# Mutations in a minibinder against a Paenibacillus OmpR/PhoB-type protein

The target was an OmpR/PhoB-type domain-containing protein from Paenibacillus.

Target sequence: MLTRMQPVLLLAEISDAGAWPGWEIISEYRSQGTFMPVMVIAGGGSSEEAVAVFEAGGNEYMLSPLHDEEFRCRVKNLLWLTGRRRGLESLIKIDGLMLDASRRLVSRDGIRLSLTPKEFDLLYYLAVNQGEICPRDEILRHVWGYHFHADTNVVDVYIRHIRIKVDKGHRNKLIHTVRGTGYVLRAPSGSPSGV

Starting binder: GSERRYRRAINAFAKAAARAARNGLRRIHALFQLPYDDDDDDLDELLEFLLRLFAAIRRLRRQGIRVNIIVILVNEDDDEDFEPLLFRFERR

The predicted pose of the binder on its target:
Amino acid sequence: MLTRMQPVLLLAEISDAGAWPGWEIISEYRSQGTFMPVMVIAGGGSSEEAVAVFEAGGNEYMLSPLHDEEFRCRVKNLLWLTGRRRGLESLIKIDGLMLDASRRLVSRDGIRLSLTPKEFDLLYYLAVNQGEICPRDEILRHVWGYHFHADTNVVDVYIRHIRIKVDKGHRNKLIHTVRGTGYVLRAPSGSPSGV
Amino acid sequence: GSERRYRRAINAFAKAAARAARNGLRRIHALFQLPYDDDDDDLDELLEFLLRLFAAIRRLRRQGIRVNIIVILVNEDDDEDFEPLLFRFERR
């Protein structure tokens, strides 16, 4: 059924998780190399349900009833992060790191990296802001959709995850901690980029 | 995609759901395929439609009808070939 269209976003509202066939549809699209960001809207919501959604490949999770402005912001942000909103770069190159936002592909020095959807979202956010310090609160807001200061280490955990995939084994480290503030992605000064 | 077309789609869905409820059907599976354009005005119109659609779904749920819905946004290039609405109704 969803065979020849070029999907941009899937939104699913679930009232019965045990009968929802949407994961099969998502899997079919993704097995064909087509990336489709997924937002799930749930009526009863639990932390276990939200985790299951993200682990199954969902990119965003909201509870019904929807807050209008929050919904608008989260959809626009998801489209922005996946290169489908005006002004986004589809290809970003930093030193040996290459991100293709529209295909959600990442490589370093020509070697493909396997990132989870949220790991990609975080890396992409740092990459579009390369050279700029990204405060932890801004990362939470843009990547996880938290619109308030939250006492959580999720950003720090995911930074560790992407460091292992992006920086481990490379002389030039790209992901840097700015103590007390946040993180920045940048190539070392004076190093040849991409040569 | 104009407001009139979205309003017509919501009204058609609501009429079909009401008819199904009168016939004792209590579960709806719906699929919407909608055109997407990254123009800010068109995106805001689409988002308003989605908010109205989800509000209509909540009204059905308050009436005891279980609704599962999938909305897929597709590139505008395929706009004229879209299957805008597909309903499946079940007694349980």

Every structure and effect described here was computed, and none was measured.

## L50R, N68W and L73A

With L50R, N68W and L73A, the modelled interaction became much weaker. Helix residue 50 traded packing on the target's F71 for contact with its L66 and a salt bridge to its E13. On the binder's second strand, W68 packed on target I14 and W20 but lacked asparagine's hydrogen bond to the S15 backbone, while A73 kept leucine's contacts. The pose shifted, and no single mutation could be blamed.

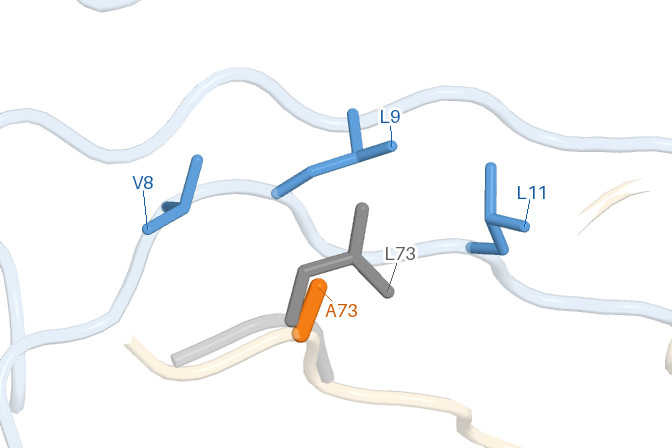
L73A beside target V8, L9 and L11, with the old side chain gray, the new one orange and target residues blue. Here and below, any dashes link polar atoms that lie close in one sampled model; the description keeps to bonds found in a majority of the models.

## V74T

V74T left the modelled interaction about the same. Threonine, similar in shape to valine but polar, kept this strand position against the target's M5 and added contact with its Q6. The starting design remained the parent.

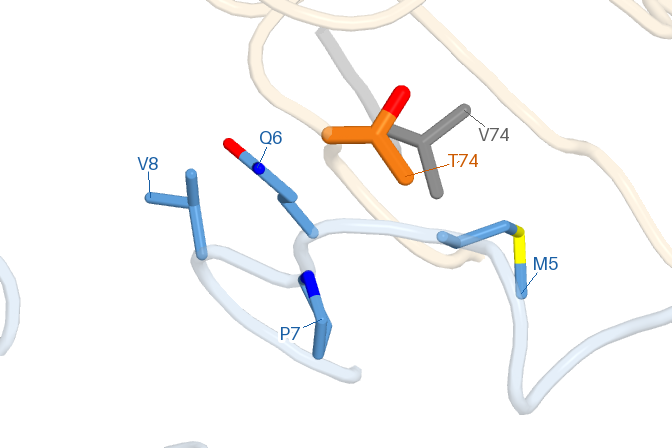
V74T with target M5, Q6, P7 and V8.

## D38W, D39E and L43W

The mutant carrying D38W, D39E and L43W had a much weaker modelled interaction. In the binder's loop, W38 reached target V8 and L79, while E39 found no lasting partner. Helix residue 43 moved from target K76 and L79 to F71, R72 and V75. Binder Y36 lost target V8, and binder D44 lost its salt bridge to K76, suggesting that the bulky rings displaced useful neighbors.

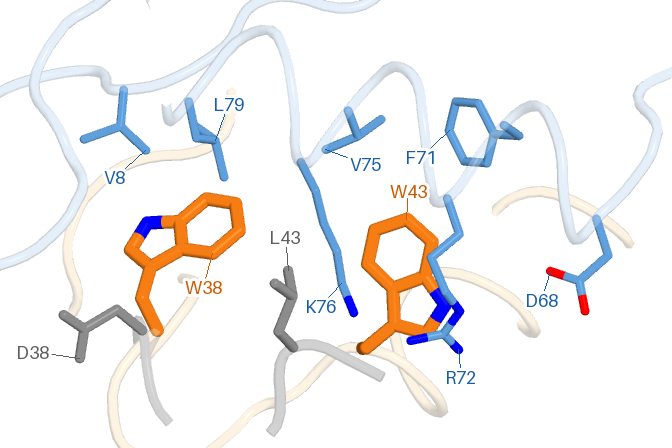
D38W and L43W among target V8, F71, R72, V75, K76 and L79.

## F54Y

F54Y made no real difference to the modelled interaction and was not kept. This helix position still packed on target E13, I41 and L66, but no longer on F71, and binder N68 lost its hydrogen bond to S15. The site apparently tolerated a hydroxyl without profiting from it.

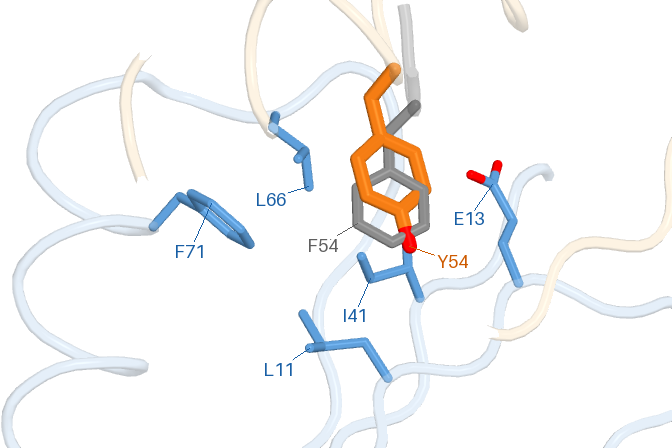
F54Y with target L11, E13, I41, L66 and F71.

## R27E, L34I and L73Q

Together, R27E, L34I and L73Q greatly weakened the modelled interaction. Reversing the charge of loop residue 27 removed a salt bridge to target D16. Strand residue 34 had no stable target contact in either form. Q73 kept its backbone hydrogen bonds but packed on target V8 instead of L9. Both the lost charge pair and a polar amide among hydrophobic residues may have contributed.

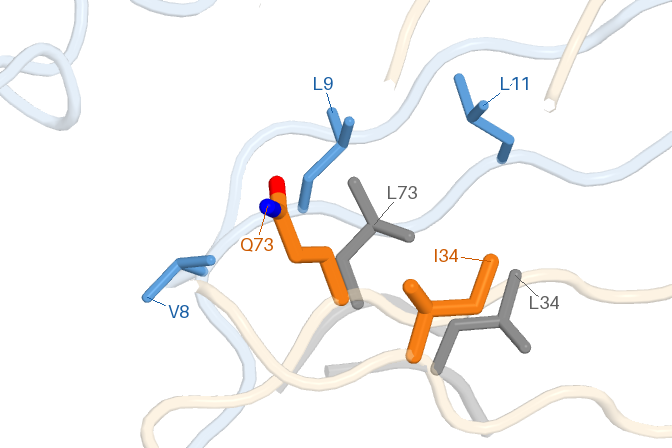
L73Q and L34I, shown with target V8, L9 and L11.

## Q33N, L47V and L73F

The modelled interaction weakened with Q33N, L47V and L73F. Strand residue 33 gave up marginal contact with target L2 and M5, and F73 kept leucine's partners. In the helix, the shorter V47 still reached target R72 but not V75 or K76. That thinner packing was a plausible cost, though it was not tested alone.

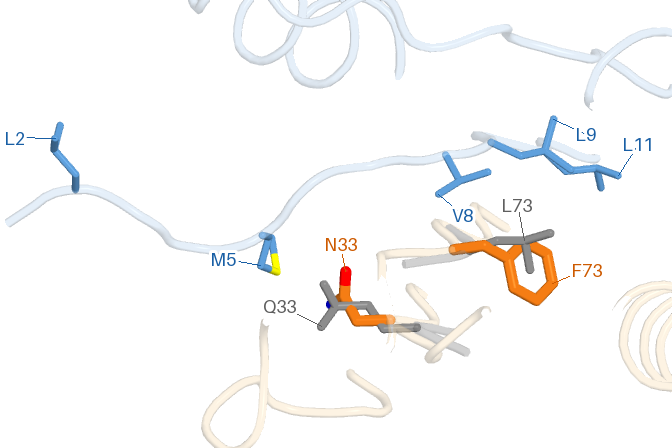
L73F and Q33N, shown with target L2, M5, V8, L9 and L11.

## I69V

After I69V, the modelled interaction was essentially unchanged, and the parent stayed. Valine lost isoleucine's packing on target E13 but preserved the backbone hydrogen bond to it, suggesting that strand pairing mattered more here than side-chain reach.

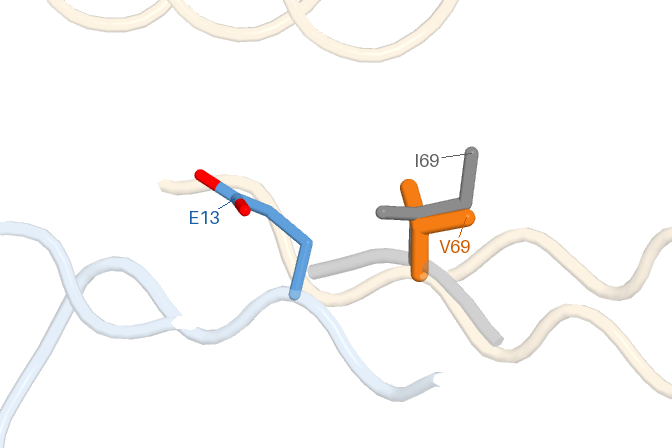
I69V next to target E13.

## L31Y, N75Q and D78E

L31Y, N75Q and D78E had little combined effect on the modelled interaction and were dropped. Strand residue Y31 only grazed the target's I25. In the loop, Q75 retained a backbone hydrogen bond to target Q6, which required no particular side chain, and residue 78 remained without a steady partner.

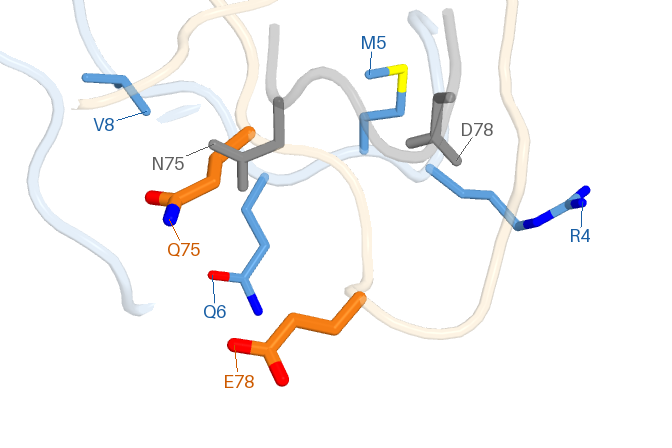
N75Q and D78E, shown with target R4, M5, Q6 and V8.

## I57K

I57K strengthened the modelled interaction, and this mutant became the parent. From its place in the helix, isoleucine had scarcely reached target E13. Lysine packed against that glutamate, formed a salt bridge with it and hydrogen-bonded to its backbone. A long, positive side chain suited this acidic spot, apparently outweighing lost packing elsewhere, including that of binder F54 on target F71.

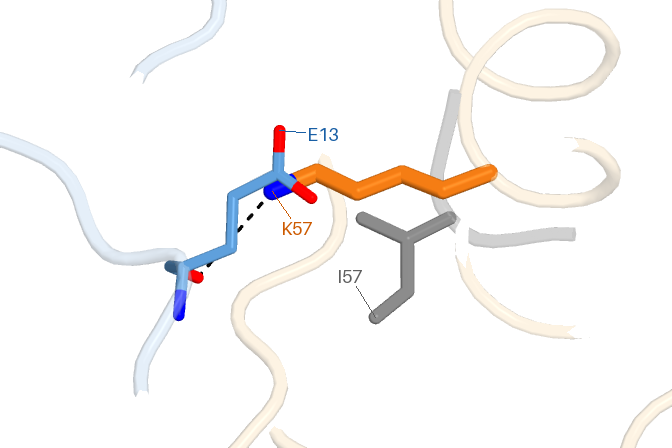
I57K next to target E13.

## L73V

L73V made the modelled interaction weaker. Valine kept the backbone hydrogen bonds to target V8 and L9 and packed on both, so local contacts did not explain the result. Elsewhere, binder Y36 lost its hold on target V8 and R84, hinting at a disturbance that spread beyond the strand.

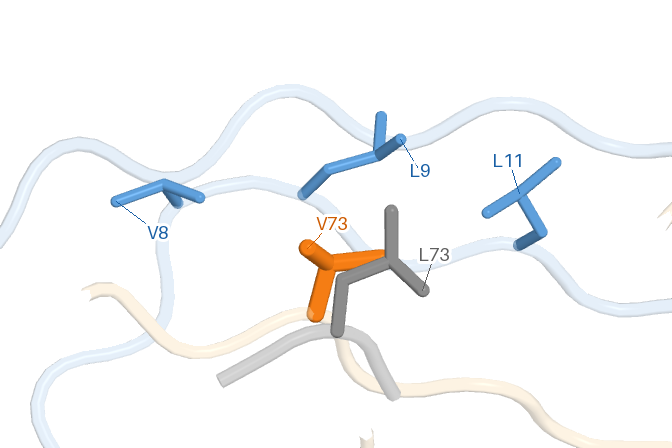
L73V with target V8, L9 and L11.

## E48D, I72A and V74T

Combining E48D, I72A and V74T gave a stronger modelled interaction, and all were carried into a new parent. In the helix, D48 kept the salt bridge to target R72 without sitting close to the target's like-charged D68, which may have eased repulsion. On the strand, A72 kept target M5 but released L10, while T74 packed on M5 and P7. Binder H29 also gained a hydrogen bond to target W20. V74T alone had been neutral on the earlier parent, but credit within this set remained unresolved.

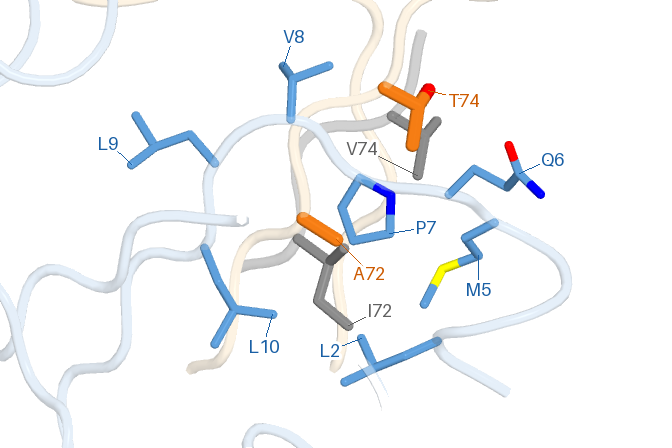
I72A and V74T along target M5, Q6, P7, V8, L9 and L10.

## Y36R, D38Y and I70L

A much weaker modelled interaction followed Y36R, D38Y and I70L. Loop residue Y36 had packed on target V8 and L79 and hydrogen-bonded to the R84 backbone. Arginine held none of these, perhaps repelled by the target's nearby arginines. Y38 picked up a hydrogen bond to R84 but forfeited aspartate's salt bridge to R85. On the strand, L70 kept target A12 while exchanging L10 and W20 for L2 and I25. Any of these changes could have mattered.

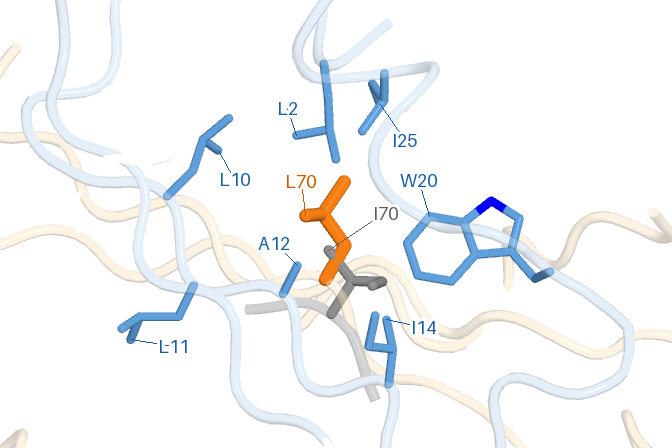
I70L with target L2, L10, A12, W20 and I25.

## L51A

Trimming the helix with L51A weakened the modelled interaction. Leucine had packed on target L66, D68 and F71, whereas alanine made no lasting contact. This single mutation suggested that the patch needed a hydrophobic side chain long enough to reach it.

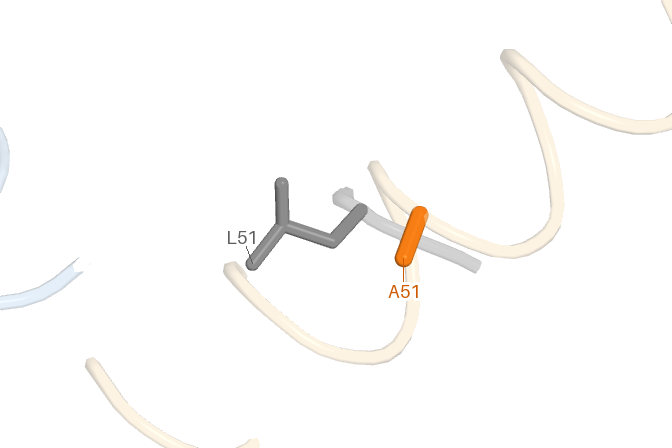
L51A with the old binder laid onto the new pose, where no target residue is close enough to be drawn.

## R8A, K57V and N68D

The modelled interaction was weaker for the R8A, K57V and N68D mutant. Binder residue 8, in the first helix, had no steady target contact either way, and binder D68 kept asparagine's contacts with target I14 and S15. V57 lost the salt bridge and packing with target E13. Given the earlier gain from I57K, this seemed the likeliest cause, though it was not isolated.

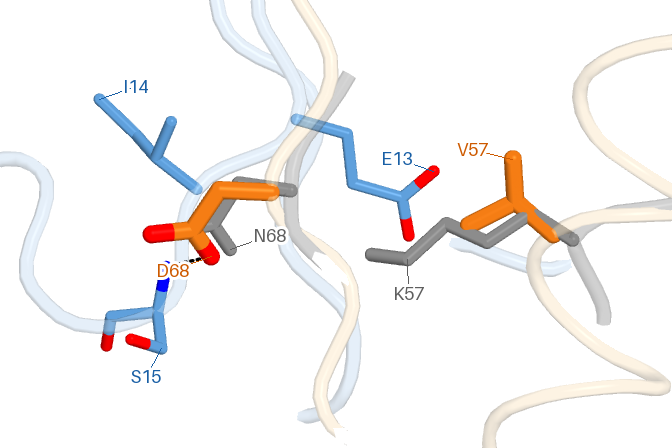
N68D and K57V with target E13, I14 and S15.

## N68V

N68V weakened the modelled interaction sharply. Asparagine had packed on target I14 and hydrogen-bonded to the S15 backbone. Valine, lacking a polar group, only brushed this region, and further along the strand binder A72 and T74 lost target M5. The polar side chain may have helped seat the strand, although its hydrogen bond had vanished without penalty in F54Y.

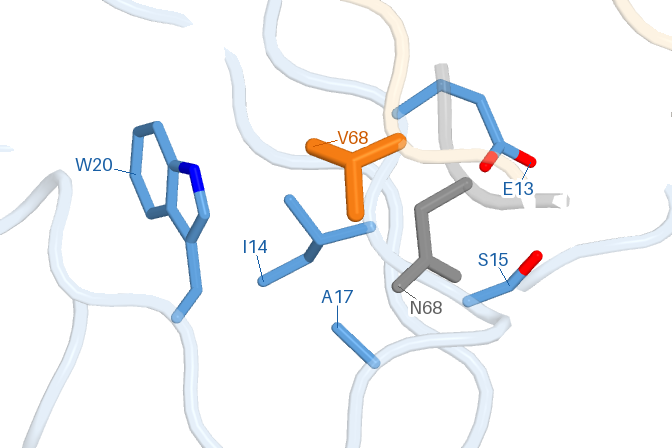
N68V with target E13, I14, S15, A17 and W20.

## The resulting design

The best design overall carried E48D, I57K, I72A and V74T. Its predicted interface was confident, and its modelled interaction was much stronger than that of the starting binder.

Final binder: GSERRYRRAINAFAKAAARAARNGLRRIHALFQLPYDDDDDDLDELLDFLLRLFAAKRRLRRQGIRVNIIVALTNEDDDEDFEPLLFRFERR

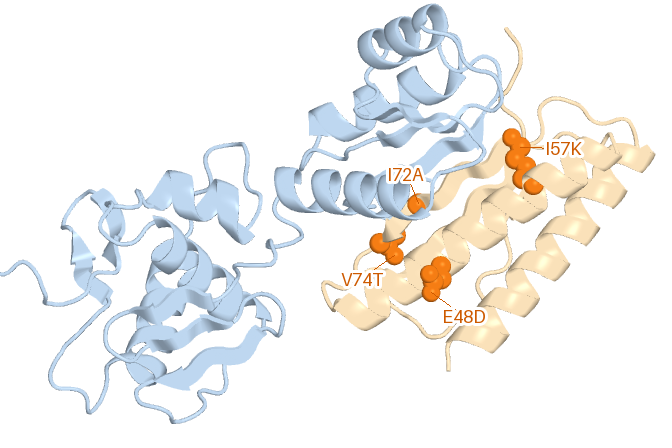
The whole final complex, with the target pale blue, the binder pale orange and side chains differing from the start as orange spheres.

## What this target wants from a binder

The predictions favored a strand paired with the target's V8 to E13 stretch through the backbones of binder residues 69, 71 and 73. Leucine was preferred at 73, since every mutant replacing it fared worse, although only valine was tested alone. Asparagine suited 68, while 69 accepted valine and 74 threonine.

Beside the strand, the favored helix laid L43, L47, L50, L51 and an aromatic residue at 54 across the target surface around L66, F71, V75 and L79, with the most direct evidence for L51. Complementary charges bordered this patch: binder K57 against target E13, D44 and D48 against R72, and D38 and D40 against R85. Binder Y36 covered target V8 and L79.

The predictions argued most clearly against shortening L51 or placing valine at 68 or 73. With less certainty, because the mutations came in groups, they also disfavored bulky aromatics at 38 and 43, arginine at 36 or 50, and removing the positive charge at 57.